User: The target is the acetyltransferase (GNAT) domain-containing protein from Sphingobacterium psychroaquaticum.

Target sequence: MQRKELQIEQVAAPVTWHLRLEVMYPGGSLRDVQLPDDFEGVHFGAYLENTLVGVISLFPDGKVAQFRKFAVKEYYQGQGIGRALLATVLTFCQTNGIEQLWCHARTTAEGFYEQIGMRRVGDLFYRGTLTYYRMEIDV

Starting nanobody, numbered sequentially: QVQLQESGGGLVQAGGSLRLSCAASGNISSLDYVGWYRQAPGKEREFVAAILSGDLILYADSVKGRFTISRDNAKNTVYLQMNSLKPEDTAVYYCASLFLRYWGQGTQVTVSS

The predicted pose of the binder on its target:
Amino acid sequence: MQRKELQIEQVAAPVTWHLRLEVMYPGGSLRDVQLPDDFEGVHFGAYLENTLVGVISLFPDGKVAQFRKFAVKEYYQGQGIGRALLATVLTFCQTNGIEQLWCHARTTAEGFYEQIGMRRVGDLFYRGTLTYYRMEIDV
Amino acid sequence: QVQLQESGGGLVQAGGSLRLSCAASGNISSLDYVGWYRQAPGKEREFVAAILSGDLILYADSVKGRFTISRDNAKNTVYLQMNSLKPEDTAVYYCASLFLRYWGQGTQVTVSS
């Protein structure tokens, strides 16, 4: 069976912006996808055959870190790329003394994060018309 | 609940081969990520290889071309074929799944020069 090799690399923040835009903010602008702390974050890109197909951004603060802007190109979804990116982030956290990883998950994605072992903390909240939970996992 | 058990480690001369197995007590085919990690004495645990649900694989640069990961869903087992072994491959090898929540107890690989 032919197997395709995925590469996951730490990348500079600007590398992630177009994929954030394509996947998360169709019809938006590059300013909409940039974060104030982007240049202080740790960013990972997943590459398949030299094409960037997924991204995740990690923002450590002491022993706790938040991940944000977790996106995989639609054509490449369902192949485990997102789980590989999260595993990379978890390994980074373990290596760097981070003890808790958290995110704001859309309520529609809660099931995905629960399957990977994250737990909901607190009540849902709104950002615009969308609803979210804080989700956490001990590292 | 999934329990993982590694086997196949041992003492081998440099240039030799070993095949590690990661057997699961649950249905391993339902796991989107099964990875191999290793830890040498006094070093941090490091990534070696992973196999994903879409038949995608990842390898650490240090093992590319020498190690091959595969999965046999009928036997509920993930394999790591390690060829051209070097003394620096000496470590305890662990398999892990479910975002590093389920780990085996490890199997020792010792490569003598």
């Amino acid at each position: 069976m032919q197997r395709k090799e995925l590469q996951i690399e730490q990348v500079a923040a600007p590398v992630t912006w177009h994929l954030r835009l394509e996947v998360m903010y169709p019809g938006g602008s590059l300013r909409d996808v940039q974060l104030p702390d982007d240049f202080e974050g740790v960013h990972f890109g997943a590459y398949l055959e030299n094409t960037l197909v997924g991204v995740i951004s990690l923002f450590p603060d002491g022993k706790v870190a938040q991940f944000r802007k977790f996106a995989v190109k639609e054509y490449y979804q369902g192949q485990g790329i997102g789980r590989a990116l999260l595993a990379t982030v978890l390994t980074f956290c373990q290596t760097n003394g981070i003890e808790q990883l958290w995110c704001h998950a859309r309520t529609t994605a809660e099931g995905f994060y629960e399957q990977i072992g994250m737990r909901r903390v607190g009540d849902l909240f709104y950002r615009g018309t969308l609803t979210y939970y804080r989700m956490e996992i001990d590292v | 609940q999934v329990q993982l058990q590694e086997s196949g480690g041992g003492l081998v001369q440099a240039g030799g081969s070993l095949r590690l197995s990661c057997a699961a007590s649950g249905n391993i085919s339902s796991l989107d990520y099964v990875g191999w990690y290793r830890q040498a004495p006094g070093k941090e645990r490091e990534f070696v290889a992973a196999i994903l649900s879409g038949d995608l694989i990842l390898y650490a640069d240090s093992v590319k071309g020498r190690f091959t990961i595969s999965r046999d869903n009928a036997k509920n087992t993930v394999y790591l074929q390690m060829n051209s072994l070097k003394p620096e491959d000496t470590a305890v090898y662990y398999c892990a799944s479910l975002f590093l929540r389920y780990w085996g107890q490890g199997t020792q690989v010792t490569v003598s020069s």

All structures and effects on binding here are predicted, not measured.

What happens with binder swaps L56->D and I57->K?

Advisor: Binder L56 rests against target K4, L48 and I81, while I57 touches target R3 and E5 and forms backbone hydrogen bonds with K4 and L6. The modelled interface deteriorates sharply, and no reliable pose emerges. Burying aspartate beside target L48 and I81 is probably costly. The start remains the parent sequence, on which new swaps are made.

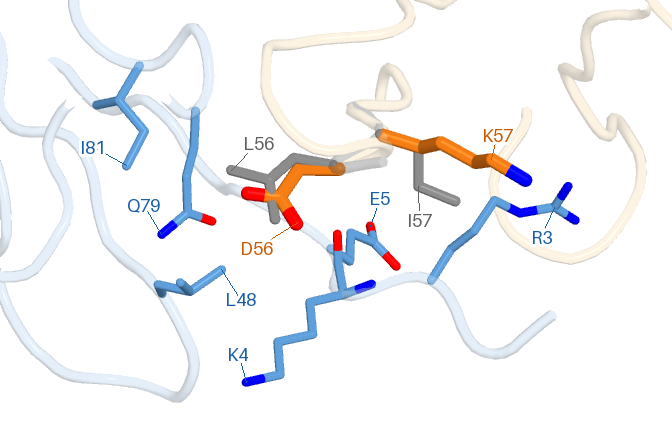
L56->D and I57->K overlaid on the parent pose, with old side chains gray, new ones orange, and target residues, including E5, L48 and I81, blue. Here and below, any dashes link polar atoms that lie close in one sampled model; the text goes by what most predictions agree on, which may be fewer bonds.

User: What about I57->V with L98->G?

Advisor: I57 lies along target R3 to L6, and L98 only grazes target Q115. The modelled interface improves, making this variant the parent sequence. V57 keeps the same contacts and G98 brushes target I116. Binder I51 now meets target R3, and binder S53 hydrogen-bonds to the backbone of target Q79. Trimming bulk may help the loops settle, though either swap could be responsible.

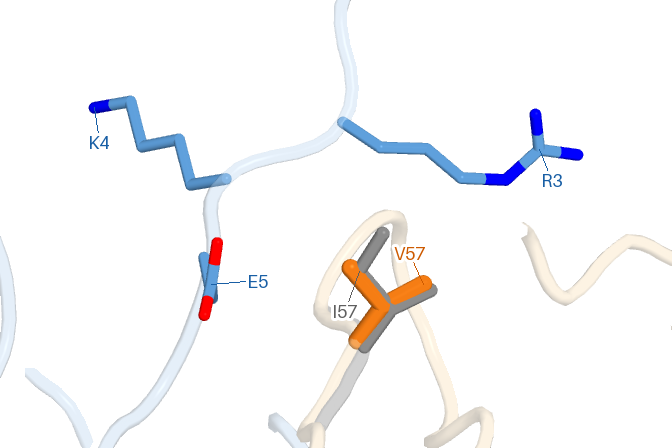
I57->V beside target R3, K4 and E5.

User: And Y33->D, V57->Y and R101->Q?

Advisor: Y33 covers target R83, A84 and A87, V57 touches target R3 and E5, and R101 meets target G117. Here the modelled interface deteriorates badly. D33 forms a salt bridge with target R83, but binder D32 loses its own. Y57 keeps the backbone pairing, and Q101 has no lasting partner. The aspartate seems to sacrifice helix packing merely to relocate a salt bridge.

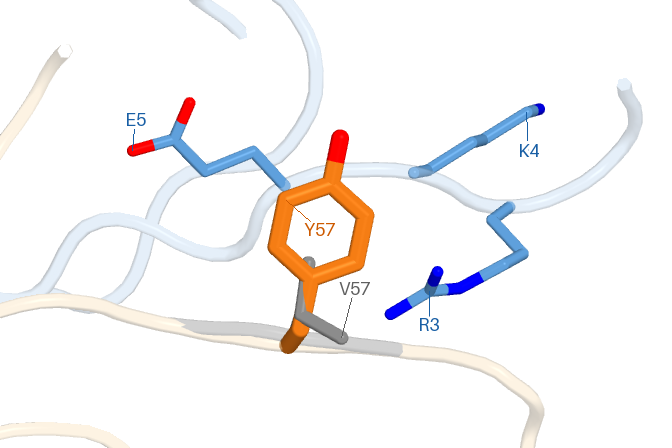
V57->Y with target R3, K4 and E5.

User: How do G54->K and F99->L fare?

Advisor: G54 has no stable contact, while F99 sits against target L86, A87, L90 and I116. This pair improves the modelled interface and is carried forward. K54 reaches target Q79, L99 keeps the old partners and adds target R83, and binder K64 hydrogen-bonds to target Q7. Leucine apparently suffices for this hydrophobic patch, while lysine may extend the interface.

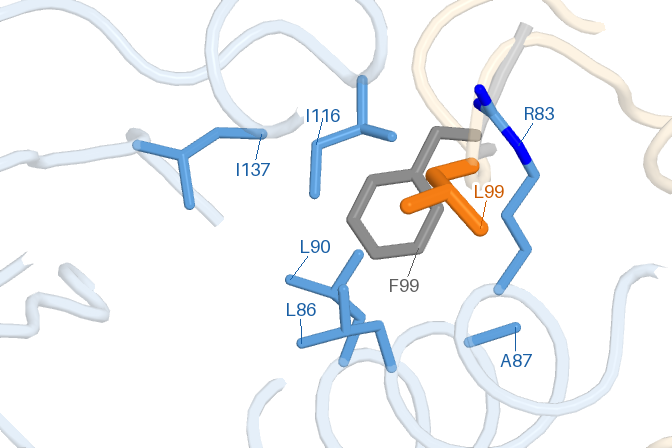
F99->L among target R83, L86, A87, L90 and I116.

User: What do Y33->F, L52->F and L99->Y do?

Advisor: On the target, Y33 touches R83, A84 and A87; L52 touches G80, I81 and A84; and L99 touches R83 and the hydrophobic patch. The modelled interface improves, and all three swaps join the parent sequence. F33 keeps target A87, F52 spans target R83, A84 and A87, and Y99 contacts target I116 and hydrogen-bonds to R83. Binder Y37 gains a hydrogen bond to target T91, though the contacts with target Q79 go. The rings may fit the helix better as a group.

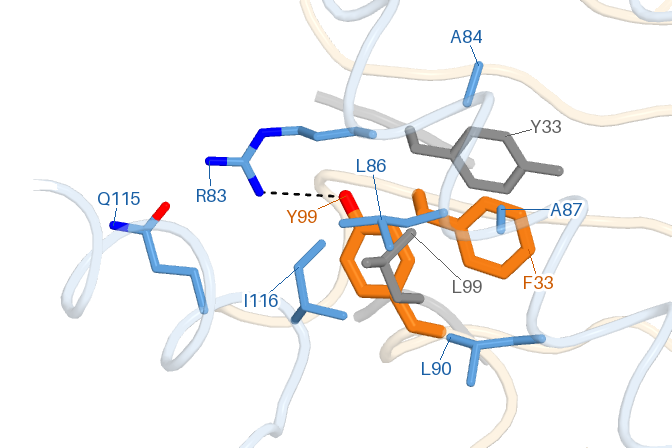
L99->Y and Y33->F near target R83, A87 and I116.

User: What follows from D55->N and L100->R?

Advisor: D55 touches target R3 and pairs with the backbone of K4, while L100 lies on target L90, T91 and Q94. The modelled interface deteriorates severely, leaving no dependable pose. Arginine's charge may suit that partly hydrophobic helix face poorly, although N55 could contribute.

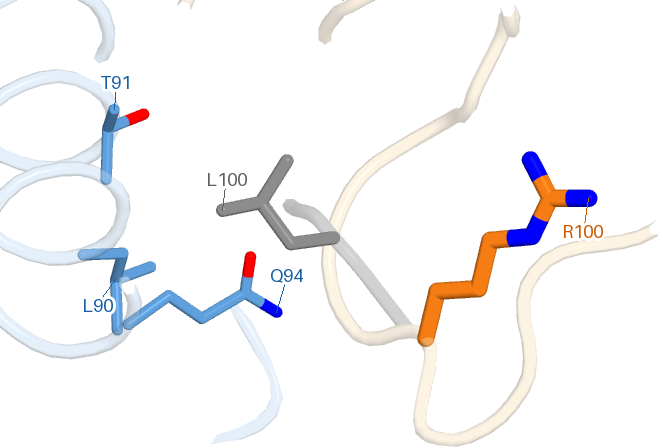
L100->R overlaid on the parent pose by target L90, T91 and Q94.

User: And V57->E with L100->N?

Advisor: V57 sits by target R3 and E5, and L100 by target L90, T91 and Q94. There is a large deterioration in the modelled interface, and the binder's placement becomes uncertain. Glutamate may repel target E5, while asparagine offers the helix little nonpolar surface.

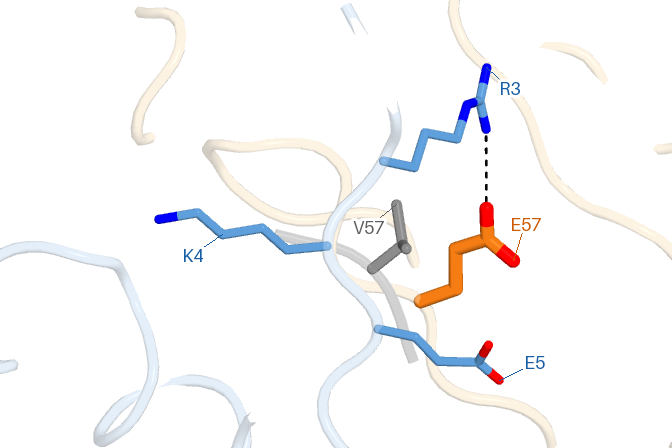
V57->E next to target R3, K4 and E5.

User: How about D55->E and L56->R?

Advisor: D55 meets target R3 and K4, and L56 now nestles among target K4, L6, G80 and I81. The modelled interface deteriorates greatly, with no trustworthy pose. Arginine would bring positive charge into a largely nonpolar niche beside target K4, a plausible cause.

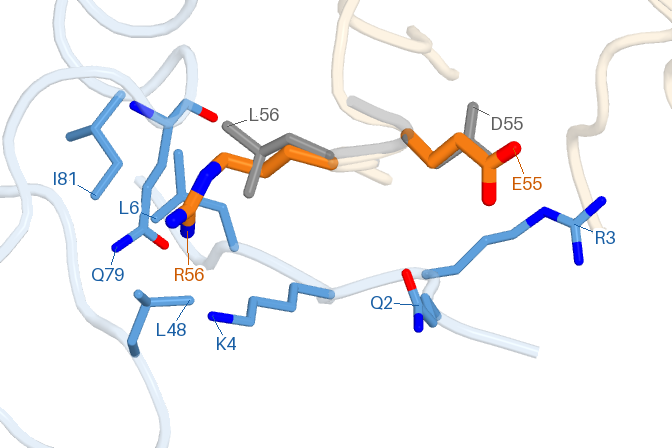
L56->R and D55->E overlaid on the parent pose near target R3, K4, L6 and I81.

User: What comes of L58->T and Y99->A?

Advisor: L58 contacts target Q7 and I8, and Y99 contacts target R83 and I116. With these swaps the modelled interface deteriorates steeply, and no clear pose results. Both shrink a side chain, and alanine cannot make tyrosine's hydrogen bond, so support is probably lost on strand and helices alike.

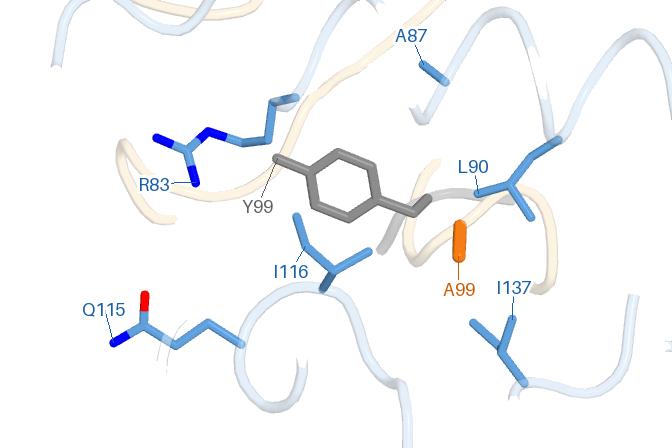
Y99->A facing target R83, L90 and I116.

User: What about F33->T, F52->W and L56->N?

Advisor: F33 and F52 share target A87, F52 also covers target R83 and A84, and L56 fills the niche by target L6 and I81. The modelled interface deteriorates heavily. The pose is unresolved, but tryptophan may crowd the helix while the polar replacements give up hydrophobic packing.

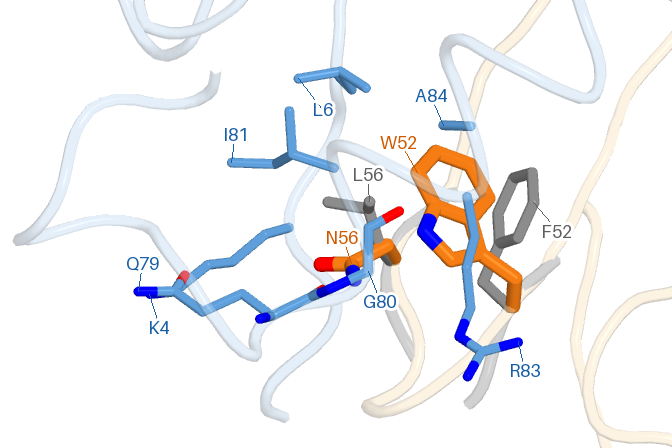
F52->W and L56->N overlaid on the parent pose by target L6, I81, R83 and A84.

User: And V57->P with Y59->S?

Advisor: V57 pairs with the target backbone at K4 and L6, and Y59 leans on target E5. This variant's modelled interface deteriorates sharply. S59 hydrogen-bonds to target E5, but P57 and binder D55 both lose their backbone bonds to target K4. Proline has no amide hydrogen to donate, so it likely frays the strand pairing.

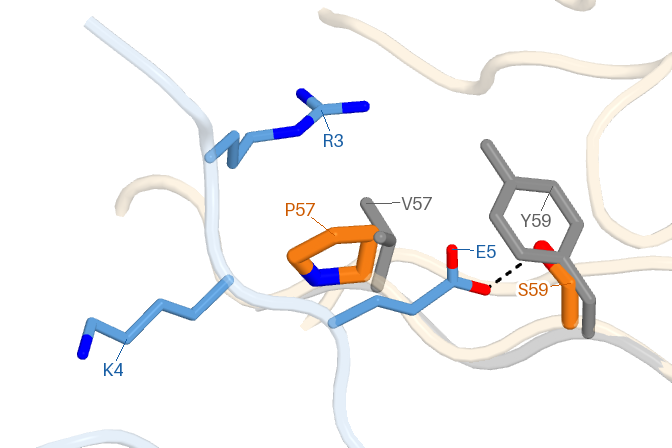
V57->P and Y59->S along target R3, K4 and E5.

User: How do D55->E and L56->F compare with the parent sequence?

Advisor: D55 engages target R3 and K4, and L56 engages target K4, L6, G80 and I81. The modelled interface deteriorates by a wide margin. E55 keeps the backbone bond but leaves target R3. F56 newly reaches target L48 and Q79, while binder I69 loses a backbone hydrogen bond to target R3 and binder L100 leaves target Q94. The larger ring may shift the whole binder.

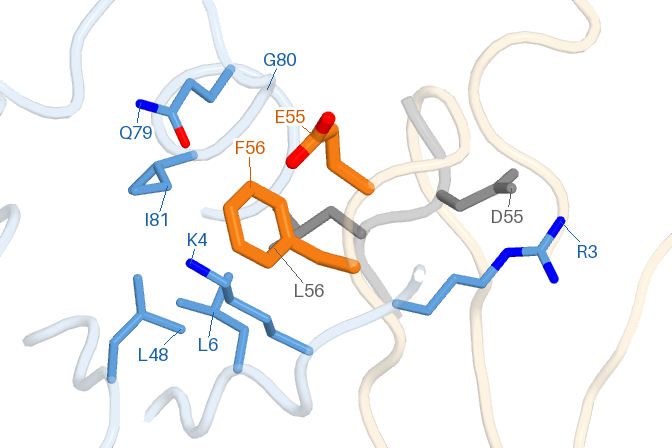
L56->F and D55->E among target R3, K4, L6, L48, Q79 and I81.

User: What happens with K54->G and V57->L?

Advisor: In the parent sequence, K54 hydrogen-bonds to the backbone of target G78, and V57 touches target R3 and E5. The modelled interface deteriorates, though less drastically. G54 has no consistent contact, and L57 keeps the backbone pairing but loses target E5. The missing lysine bond or leucine's weaker preference for strands could explain it.

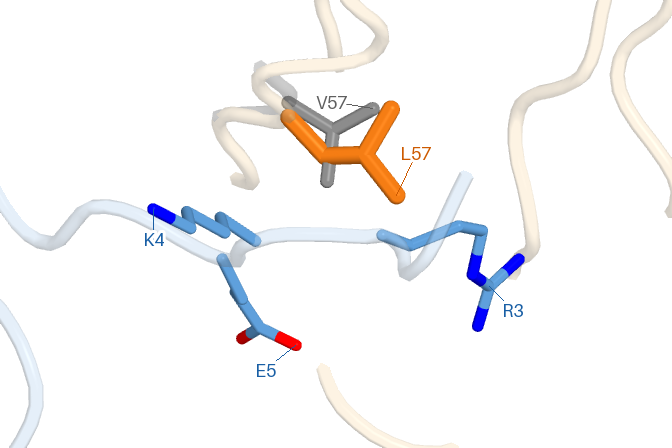
V57->L beside target R3, K4 and E5.

User: And K54->N with V57->T?

Advisor: Again K54 starts on target G78, and V57 on target R3 and E5. The modelled interface deteriorates severely. N54 bonds to the backbone of target Q79 instead. T57 retains the backbone pairing without valine's packing, and binder D55 loses target R3 and K4. Threonine resembles valine in shape, so its polarity may be the problem, though N54 may also disturb the loop.

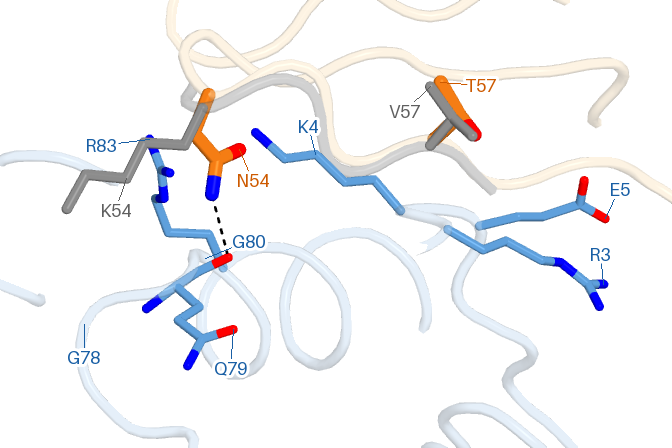
V57->T and K54->N near target R3, K4, E5, G78 and Q79.

User: What do F33->L, L56->H and V57->Y give?

Advisor: F33 touches target A87, L56 occupies the niche by target I81, and V57 lines the target strand from K4 to L6. The result is a major deterioration of the modelled interface, without a convincing pose. Histidine may be too polar for the niche, and neighbouring rings may crowd the strand.

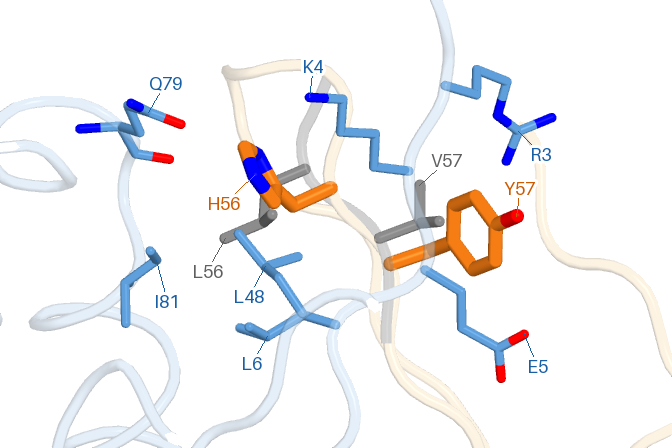
L56->H and V57->Y with target R3, E5, L6 and I81.

User: How about Y59->R and L100->V?

Advisor: Y59 rests on target E5, and L100 on target L90, T91 and Q94. The modelled interface deteriorates greatly. R59 forms a salt bridge with target E5, but V100 reaches only target Q94, and binder D55 loses target R3 and K4. The new charge pair apparently cannot offset the lost packing and backbone bonding.

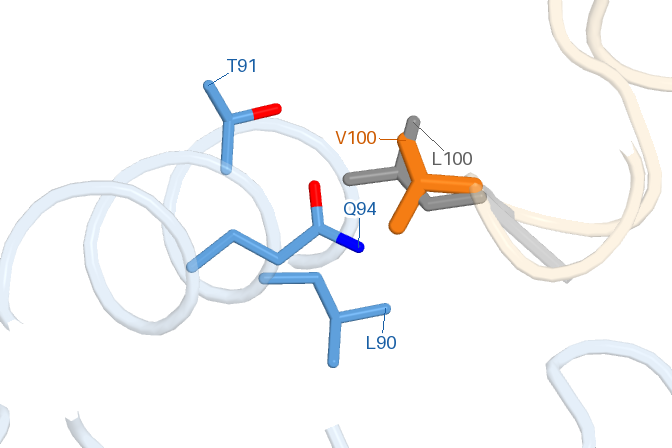
L100->V against target L90, T91 and Q94.

User: What about F33->Y with V57->T?

Advisor: F33 meets target A87, and V57 meets target R3 and E5. Together the swaps make the modelled interface deteriorate sharply. Y33 still touches target A87. T57 adds a hydrogen bond to the backbone of target K4 but again loses valine's packing, suggesting that nonpolar contact matters more here.

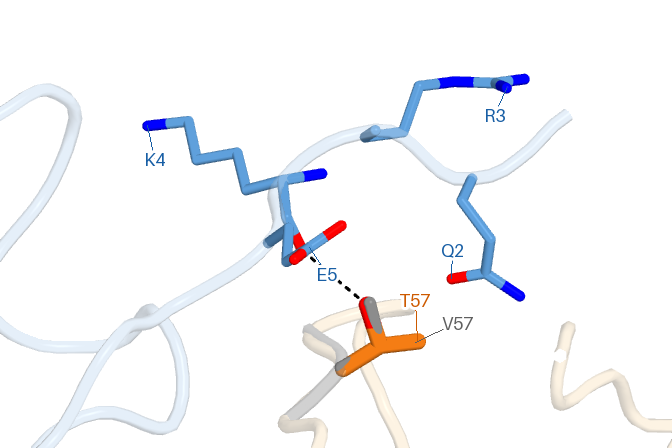
V57->T alongside target Q2, R3, K4 and E5.

User: And L58->I with Y99->R?

Advisor: L58 lies against target Q7 and I8, while Y99 touches target I116 and hydrogen-bonds to R83. The modelled interface deteriorates badly, and the binder cannot be placed reliably. Arginine may repel target R83, though isoleucine's different branching could also matter.

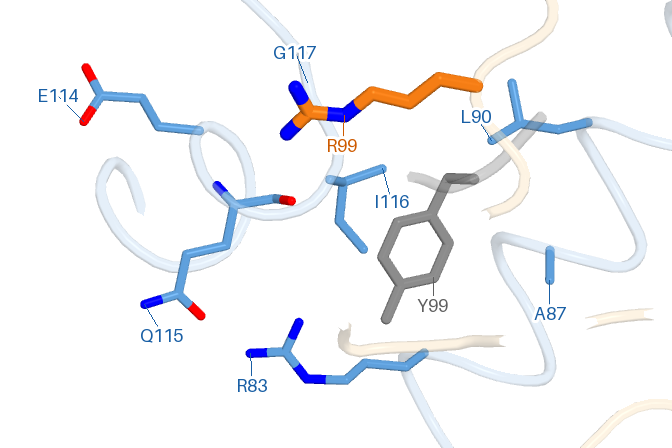
Y99->R overlaid on the parent pose near target R83, L90 and I116.

User: Which design comes out best, and what does this target want?

Advisor: The best carries I57->V, L98->G, G54->K, Y33->F, L52->F and F99->Y, reached by way of leucine. Its modelled interface is greatly improved over the start and confidently predicted.

Final sequence: QVQLQESGGGLVQAGGSLRLSCAASGNISSLDFVGWYRQAPGKEREFVAAIFSKDLVLYADSVKGRFTISRDNAKNTVYLQMNSLKPEDTAVYYCASGYLRYWGQGTQVTVSS

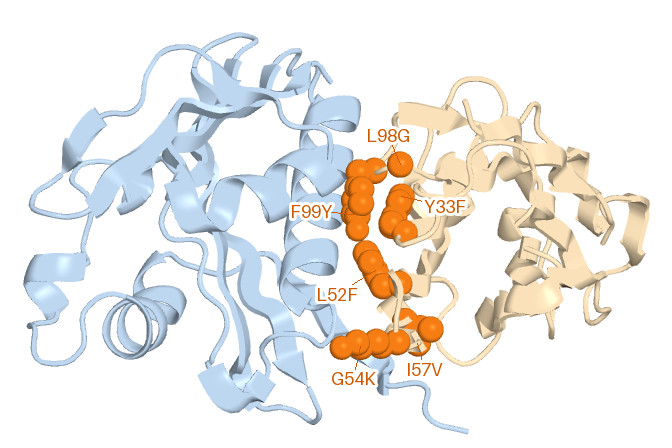
The whole final complex, with the target pale blue, the binder pale orange, and side chains that differ from the start as orange spheres.

Because swaps always come in groups, individual preferences are inferred. The predictions favor a CDR2 that pairs with the target backbone at K4 and L6 through binder D55 and V57. Position 57 suits a compact, nonpolar, beta-branched side chain, and position 56 suits leucine in the niche by target L6 and I81. On either side, binder K54 reaches target G78, while binder L58 and Y59 cover more of the strand.

Across the target helices, they favor phenylalanines at binder 33 and 52 around target A87, leucine at 100 against target L90, T91 and Q94, and binder Y37 hydrogen-bonding to target T91. Target R83 takes a salt bridge from binder D32 and a hydrogen bond from Y99, a position that suits large, uncharged side chains.

They disfavor charged, polar or aromatic residues at binder 56; proline, polarity or extra bulk at 57; alanine or arginine at 99; and shorter or polar residues at 100. Above all, they favor keeping the backbone pairing and hydrophobic packing over trading either for a new polar contact.